# Mutating a nanobody against a Bifidobacterium gallicum ATPase

The target is an ATPase from Bifidobacterium gallicum.

Target sequence: MRYEVYFIFDRGQQLEGIVFIELLRRGYQVHVGRMGSTEIDFVAERGQQRWYIQVTWSMANEVTRERELAPLRQITDAFPRLVLTMDRTDVGTGVTADGIQIMHAVDWLLGEGTLPGQY

Starting nanobody, numbered sequentially along its chain: QVQLQESGGGLVQAGGSLRLSCKASGITISSFVATWYRQAPGKERELVALILIEDYTATVDSVKGRFTISRDNVQNTVYLEMNNLKPEDTAVYYCNAIDNRTKRYYWGQGTQVTVSS

Predicted starting complex, target first:
């Protein structure tokens, strides 16, 4: 059923909603990022700090992994790039070879981590 | 119209237990992500527990093993079971629900929990 497929697709959107509320609560200004024809889930700003954030349920699938990472790889400034994921196997060493940080979303939400580069 | 109504707060001695309820109306809570936040006097509101639509749950470390979030879809209610309460748990507790489809979110009005030593 089309409706059931829509619910499965929405798991990442559930997590995006919680992350959005928590970013606001932590005092960030939050925007949807658009870099040319690509979108980044959140651009979070506080003071002179900026973070580029993708939120996903899982990116164990190669197609999904490229879809989540590609927009972050197009960032040309030096501000930190972060993926929040529900799949702990996605976290690996916590950073990709090209410097994208990866954290478990629940660990971040519940205060287990802070945004990269934050004092 | 959508409303979240918290209840079950009150005054309890340290070591005691309370069960908070967040009764939803105007929405079907099983389609929502729900959270509990708390705000102690002079502090910012902080996340305490969450429950996703597929019943994945998590709690902050300071309440791990003492608090349990759950949902009863028949009663259209989210619960926070609080055991072994400590004075530092004293706060106004708020439930929040976010509608996965519309991205709208709702807050309850809060319920006071006071834990005396």
């Amino acid at each position: 059923m089309r409706y059931e497929v829509y619910f499965i697709f929405d798991r990442g959107q559930q997590l995006e909603g919680i992350v959005f509320i928590e970013l606001l609560r932590r005092g960030y200004q939050v925007h949807v990022g658009r870099m040319g024809s690509t979108e980044i889930d959140f651009v979070a700003e506080r003071g002179q700090q900026r973070w580029y954030i993708q939120v996903t349920w899982s990116m164990a699938n190669e197609v999904t992994r490229e879809r989540e990472l590609a927009p972050l790889r197009q960032i040309t400034d030096a501000f930190p790039r972060l993926v929040l994921t529900m799949d702990r196997t996605d976290v690996g060493t916590g950073v990709t070879a090209d410097g994208i940080q990866i954290m478990h979303a629940v660990d971040w939400l519940l205060g287990e981590g802070t945004l990269p580069g934050q004092y | 119209q959508v409303q979240l109504q918290e209840s079950g707060g009150g005054l309890v001695q340290a070591g005691g237990s309370l069960r908070l309820s967040c009764k939803a109306s105007g929405i079907t809570i099983s389609s929502f992500v729900a959270t509990w936040y708390r705000q102690a006097p002079g502090k910012e509101r902080e996340l305490v527990a969450l429950i996703l639509i597929e019943d994945y749950t998590a709690t902050v470390d300071s309440v791990k093993g003492r608090f349990t979030i759950s949902r009863d879809n028949v009663q259209n209610t989210v619960y926070l079971e609080m055991n072994n309460l400590k004075p530092e748990d004293t706060a106004v507790y708020y439930c929040n629900a976010i509608d996965n489809r519309t991205k709208r979110y709702y807050w309850g009005q809060g319920t006071q929990v006071t834990v005396s030593s």

All structures and binding effects here are computed predictions, and it would take experiments to confirm them.

## Trial 1: I53E and Y56R

Q: In the binder's CDR2 loop, Ile53 rests against target Gln14 and makes a backbone hydrogen bond to it, while Tyr56 touches target Met86. With I53E and Y56R, is predicted binding tightened or loosened?

A: Greatly loosened, by the look of it, so the starting design remains the template. The variant cannot be placed reliably on the target. Burying new charges may be costly, but neither mutation can be blamed individually.

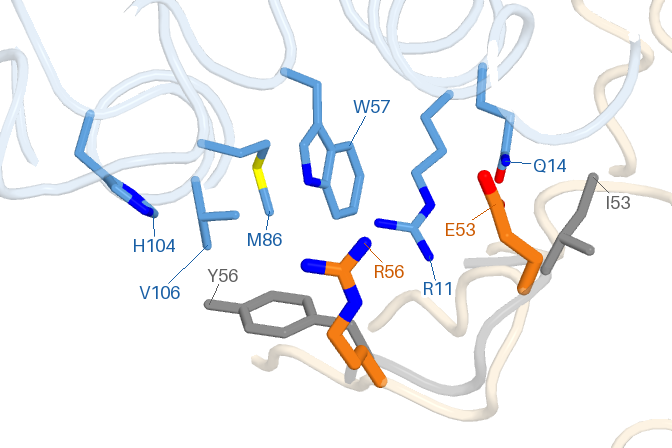
I53E and Y56R laid onto the earlier pose, with old side chains gray, new ones orange, and target residues including Arg11, Gln14 and Met86 blue. Only one of the repeated predictions is pictured each time, with dashes for its possible hydrogen bonds; only those that persist from model to model count as bonds in the text.

## Trial 2: L52I

Q: Binder Leu52, also in CDR2, lies against target Trp57. Does the L52I variant hold onto the target as well as the template does?

A: Yes, and it is predicted to hold on better, so L52I joins the template. Ile52 keeps the Trp57 contact and adds target Gln14 and Ile18. Moving the branch nearer the backbone probably gives the same hydrophobic bulk a more suitable shape.

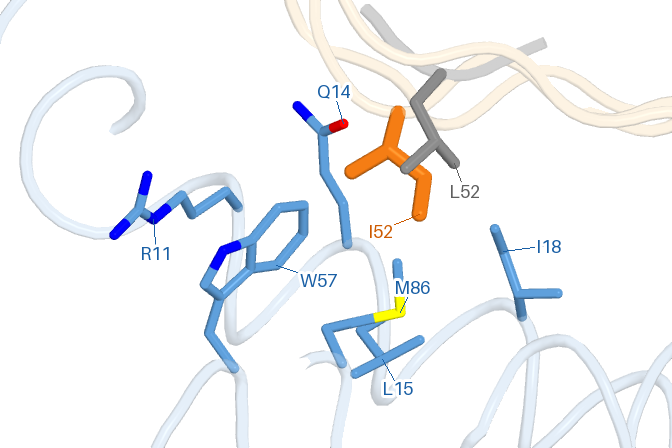
L52I beside target Gln14, Ile18 and Trp57.

## Trial 3: I53F

Q: In the new template, binder Ile53 leans on target Arg11. Does I53F improve complementarity at the interface?

A: No, predicted binding worsens, and Ile53 stays. Phe53 touches target Arg11, Gln14, Trp57 and Met86, with a backbone hydrogen bond to Gln14. However, binder Ile52 loses target Ile18 and Trp57, and binder Tyr105 loses target Phe20. The ring seems to gain its contacts at the expense of packing elsewhere.

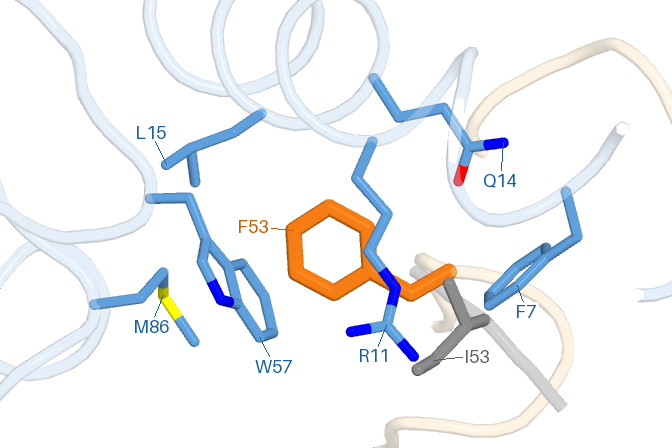
I53F among target Arg11, Gln14, Trp57 and Met86.

## Trial 4: I52S

Q: Binder Ile52 nestles among target Gln14, Ile18 and Trp57. What does I52S do to affinity?

A: It lowers predicted affinity sharply, and the template keeps Ile52. No dependable bound arrangement emerges. A small, polar serine probably cannot cover the oily surfaces of target Ile18 and Trp57.

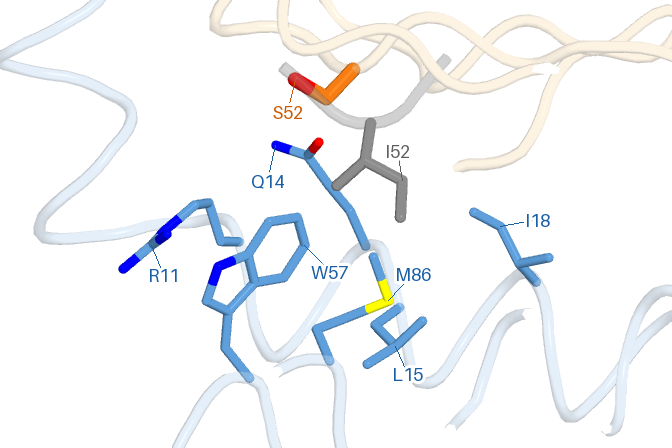
I52S near target Leu15, Ile18 and Trp57.

## Trial 5: N96V

Q: Binder Asn96, at the start of CDR3, touches target Ile21. If a colleague guesses that N96V weakens binding, does the prediction agree or disagree?

A: It agrees: computed binding is far weaker, so Asn96 stays. Valine might seem a natural partner for isoleucine, yet the variant has no convincing position on the target, leaving no contacts to explain the loss.

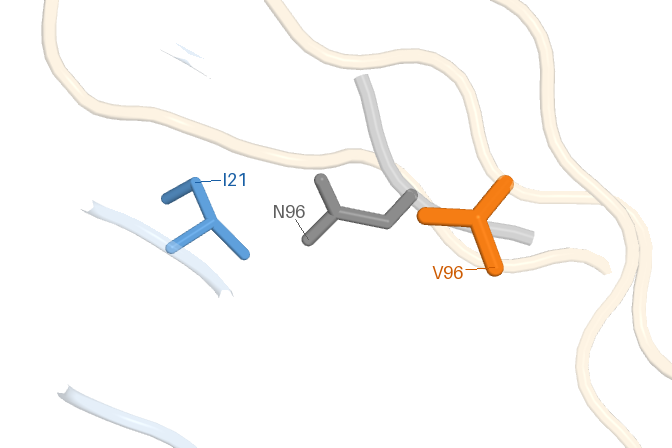
N96V next to target Ile21.

## Trial 6: L50V

Q: Leu50 in the binder's CDR2 presses against target Ile18. Is the L50V variant predicted to bind more strongly?

A: No, it appears to bind more weakly, and Leu50 is retained. Val50 still meets target Ile18, and binder Lys103 gains a contact with target Phe20. The shorter valine may simply fill the space less snugly.

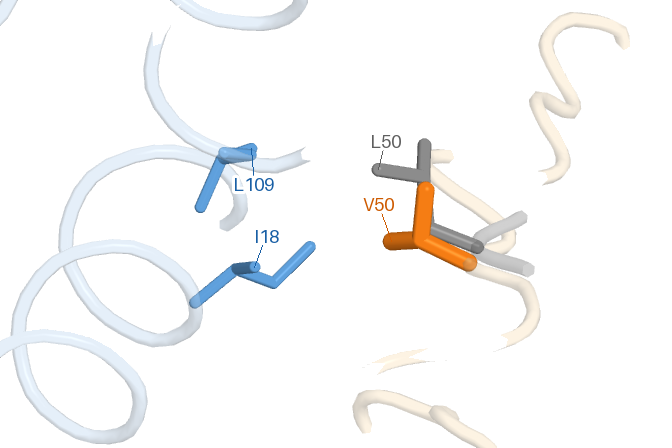
L50V with target Ile18 and Leu109.

## Trial 7: N100R

Q: Asn100 in the binder's CDR3 sits against target Gln13 and Gln14. With N100R, is binding tightened or loosened?

A: Loosened, according to the prediction, so Asn100 stays. Arg100 forms a hydrogen bond to target Gln13 but gives up the earlier packing. That bond may not repay the cost of accommodating a long, charged side chain.

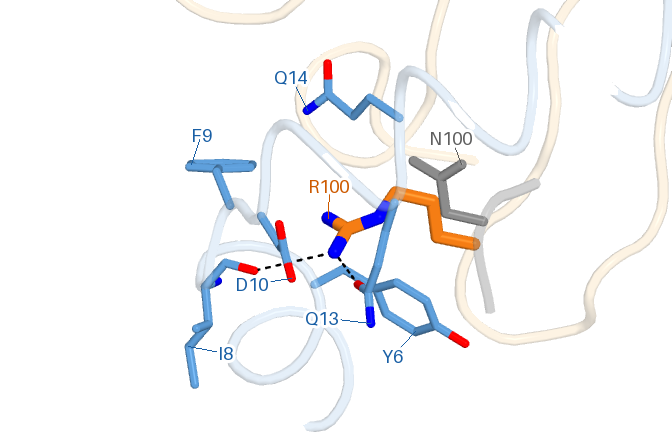
N100R near target Asp10, Gln13 and Gln14.

## Trial 8: A34L and I98V

Q: Binder Ala34 in CDR1 has no consistent target contact, while Ile98 in CDR3 covers target Gly17 and Ile21. With A34L and I98V, does the binder hold on as well as before?

A: Yes, and far better in the prediction, so both mutations enter the template. Val98 keeps the same partners, and Leu34 still makes no lasting target contact. Elsewhere, binder Ile52, Tyr56 and Asn100 pick up target Leu15, Trp57 and Glu16, respectively. Leucine may adjust the nanobody's core, or the smaller valine may allow a closer approach, but their contributions cannot be separated.

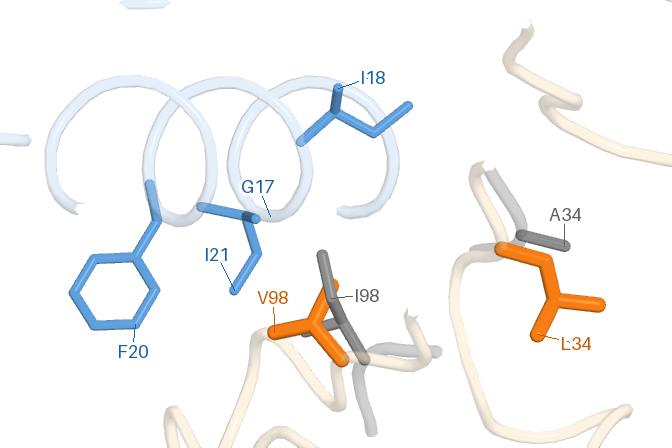
A34L and I98V with target Gly17, Ile18, Phe20 and Ile21.

## Trial 9: V33S

Q: Val33 in the binder's CDR1 contacts target Gln14 and Ile18. Does V33S improve the fit at the interface?

A: Yes, modelled binding improves, and V33S is carried forward. Ser33 lies against target Gln14 and Gly17 and hydrogen bonds to the Gln14 backbone. Binder Ile52 lets go of target Gln14, and binder Asn100 of target Glu16 and Gly17. A smaller residue probably sits more comfortably this close to the target helix.

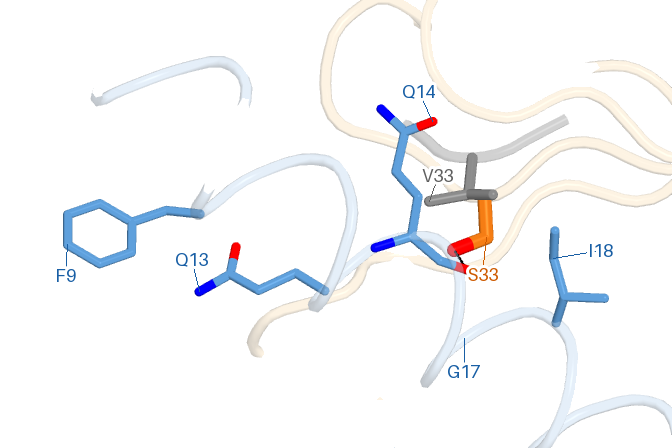
V33S beside target Gln14, Gly17 and Ile18.

## Trial 10: I51A

Q: Ile51 in the binder's CDR2 only grazes target Gln14 and Ile18. What does I51A do to affinity?

A: It lowers the computed affinity, so Ile51 stays. Ala51 just brushes target Ile18, and such faint contacts explain little. Isoleucine may instead brace CDR2 from within the nanobody.

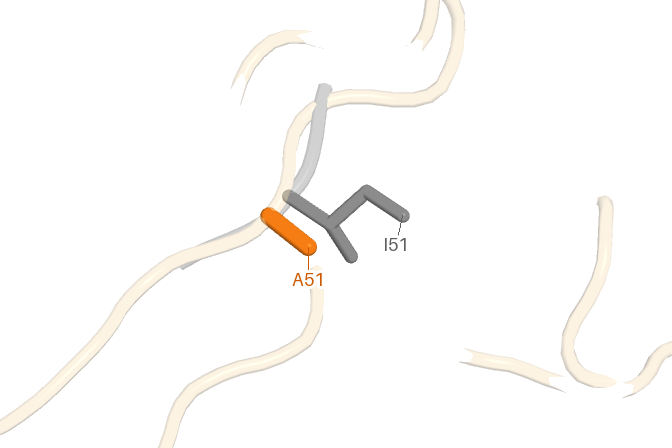
I51A, with no target residue close enough to be drawn.

## Trial 11: I52Y

Q: Binder Ile52 now touches target Arg11, Leu15, Ile18 and Trp57. Would the prediction support or contradict a colleague who thinks I52Y binds more poorly?

A: It would support them: predicted binding is much poorer, and Ile52 remains. Tyr52 keeps target Ile18 and Trp57 and adds Gln14, but loses Arg11 and Leu15. This site seems shaped for a compact aliphatic group rather than a broad ring.

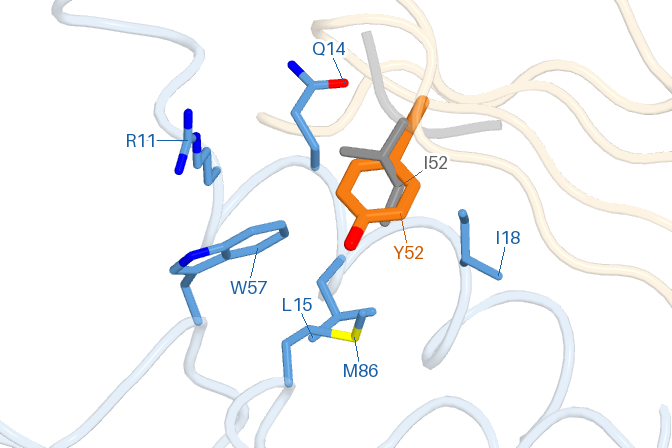
I52Y among target Arg11, Leu15, Ile18 and Trp57.

## Trial 12: F32H and K103W

Q: Binder Phe32 in CDR1 skims target Gln14. Binder Lys103 in CDR3 forms a salt bridge with target Glu16 and lies along Phe20 and Phe42. Is the variant with F32H and K103W predicted to bind more strongly?

A: No, it appears to bind far more weakly, and neither mutation is kept. His32 remains marginal. Trp103 touches target Phe9, Glu16, Gly17, Phe20 and Phe42, but the salt bridge is gone. Other contacts shift too, with binder Ile52 losing target Arg11. The missing charge pair may outweigh the added packing, although the two mutations are not separated here.

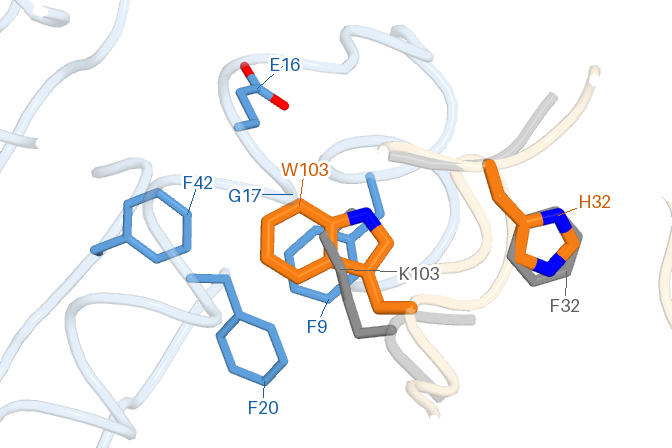
F32H and K103W near target Glu16, Phe20 and Phe42, with the old binder laid onto the new pose.

## Trial 13: S33A

Q: Binder Ser33 touches target Gln14 and Gly17 and hydrogen bonds to the Gln14 backbone. With S33A, is binding tightened or loosened?

A: Seemingly neither, as predicted binding is about the same, and Ser33 stays. Ala33 contacts target Gln14 and Ile18 without the hydrogen bond, while binder Asn100 gains one to target Glu16. Small size may matter more than the hydroxyl, or the new bond may compensate.

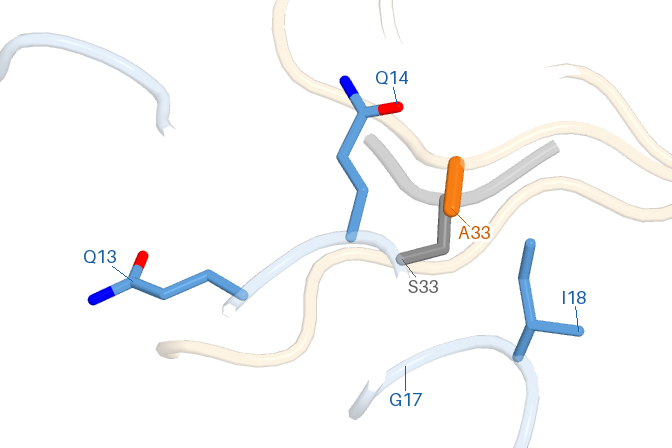
S33A beside target Gln14, Gly17 and Ile18.

## Trial 14: S31D

Q: Ser31 in the binder's CDR1 makes only glancing contact with target Gln14. Does the S31D variant hold on as well as before?

A: Yes, it is expected to hold about as well, and the template is unchanged. Asp31 finds no steady partner on the target, so its charge probably stays exposed to water.

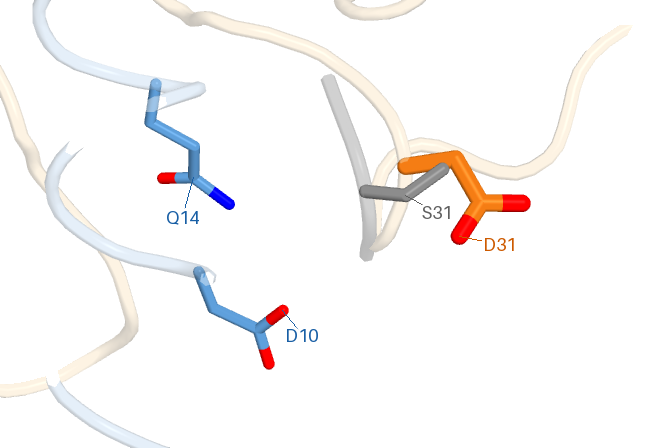
S31D with target Asp10 and Gln14.

## Trial 15: F32H and N100L

Q: Binder Phe32 scarcely reaches target Gln14, and binder Asn100 rests on target Gln13. Do F32H and N100L together improve complementarity?

A: No, computed binding is essentially unchanged, and neither is adopted. His32 still only skims target Gln14. Leu100 meets target Glu16, Gly17, Phe20 and Phe42, while binder Lys103 loses both phenylalanines, so the packing may merely change hands. Tolerance of F32H here points toward K103W as the problem in trial 12, without proving it.

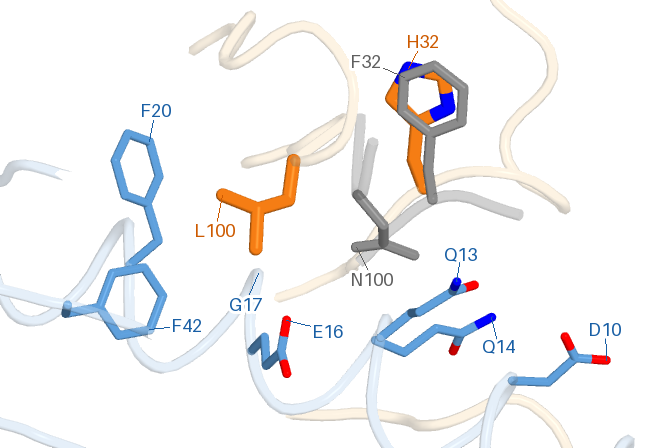
F32H and N100L with target Gln14, Glu16, Phe20 and Phe42.

## Trial 16: K103R

Q: Binder Lys103 pairs with target Glu16 and stretches across Phe20 and Phe42. What does K103R do to affinity?

A: It leaves predicted affinity about where it was, so Lys103 stays. Arg103 preserves the salt bridge and both aromatic contacts, adding target Val32. Either long, positive side chain seems able to do this job.

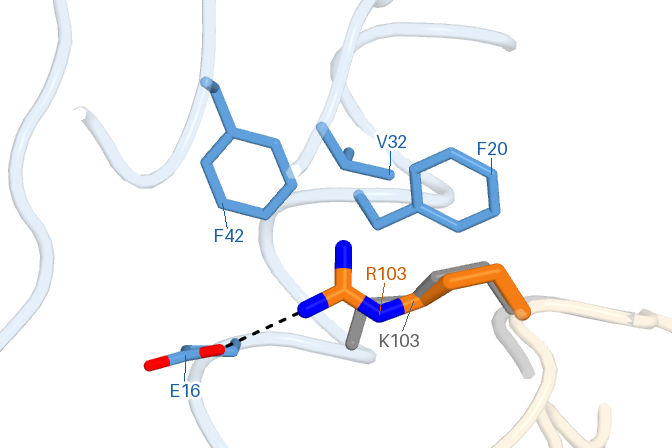
K103R beside target Glu16, Phe20, Val32 and Phe42.

## Trial 17: L50N

Q: Binder Leu50 now spans target Ile18 and Leu110. Suppose a colleague bets that L50N binds less well: which way does the prediction go?

A: The colleague's way, with much weaker modelled binding, so Leu50 is kept. Asn50 touches only target Ile18. Among other shifts, binder Thr35 loses target Ile18 and binder Leu47 loses target Leu110. A polar amide is probably a poor match for this hydrophobic patch.

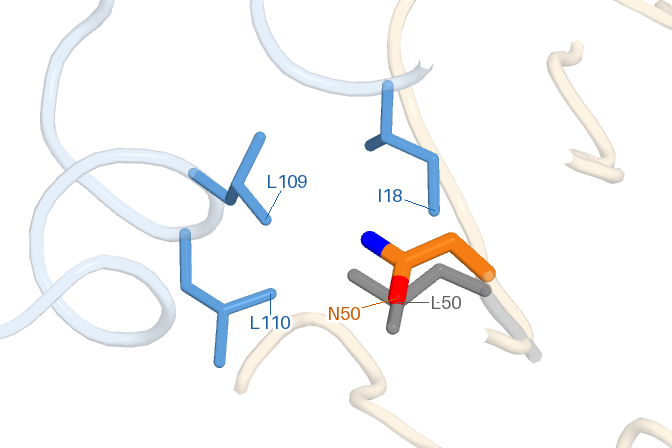
L50N against target Ile18, Leu109 and Leu110.

## What this target wants from a binder

The best design carries V33S, A34L, L52I and I98V, and is predicted to bind far more strongly than the starting nanobody.

Final sequence: QVQLQESGGGLVQAGGSLRLSCKASGITISSFSLTWYRQAPGKERELVALIIIEDYTATVDSVKGRFTISRDNVQNTVYLEMNNLKPEDTAVYYCNAVDNRTKRYYWGQGTQVTVSS

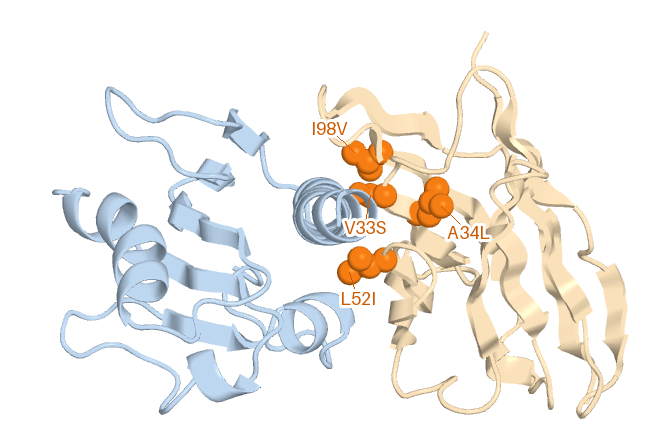
The final complex, with the target pale blue, the binder pale orange, and the side chains changed by V33S, A34L, L52I and I98V as orange spheres.

The predictions favor closely fitted aliphatic side chains in CDR2. Binder Ile52 sits among target Arg11, Leu15, Ile18 and Trp57, and binder Leu50 bridges target Ile18 and Leu110. Isoleucine is also preferred to phenylalanine at binder position 53, and to alanine at 51.

Near target Gly17, they favor a small serine or alanine at binder position 33, along with the combination of Leu34 and Val98. Binder position 96 does better with asparagine than valine, and position 103 suits a lysine or arginine that can pair with target Glu16.

Untested binder positions complete the modelled interface. Tyr37 hydrogen bonds to target Glu22, while binder Glu44 and Asp55 form salt bridges with target Arg25 and Arg11, respectively. Binder Leu47 covers target Leu109 and Leu110, and binder Tyr105 and Trp107 meet target Ile21.

The predictions argue against shortening binder Leu50 or making it polar, placing serine or tyrosine at 52 or arginine at 100, and combining I53E with Y56R or F32H with K103W. Larger rings can touch more of this target and still lower predicted affinity, so judge each mutation by what its neighbors lose as well as by what it gains.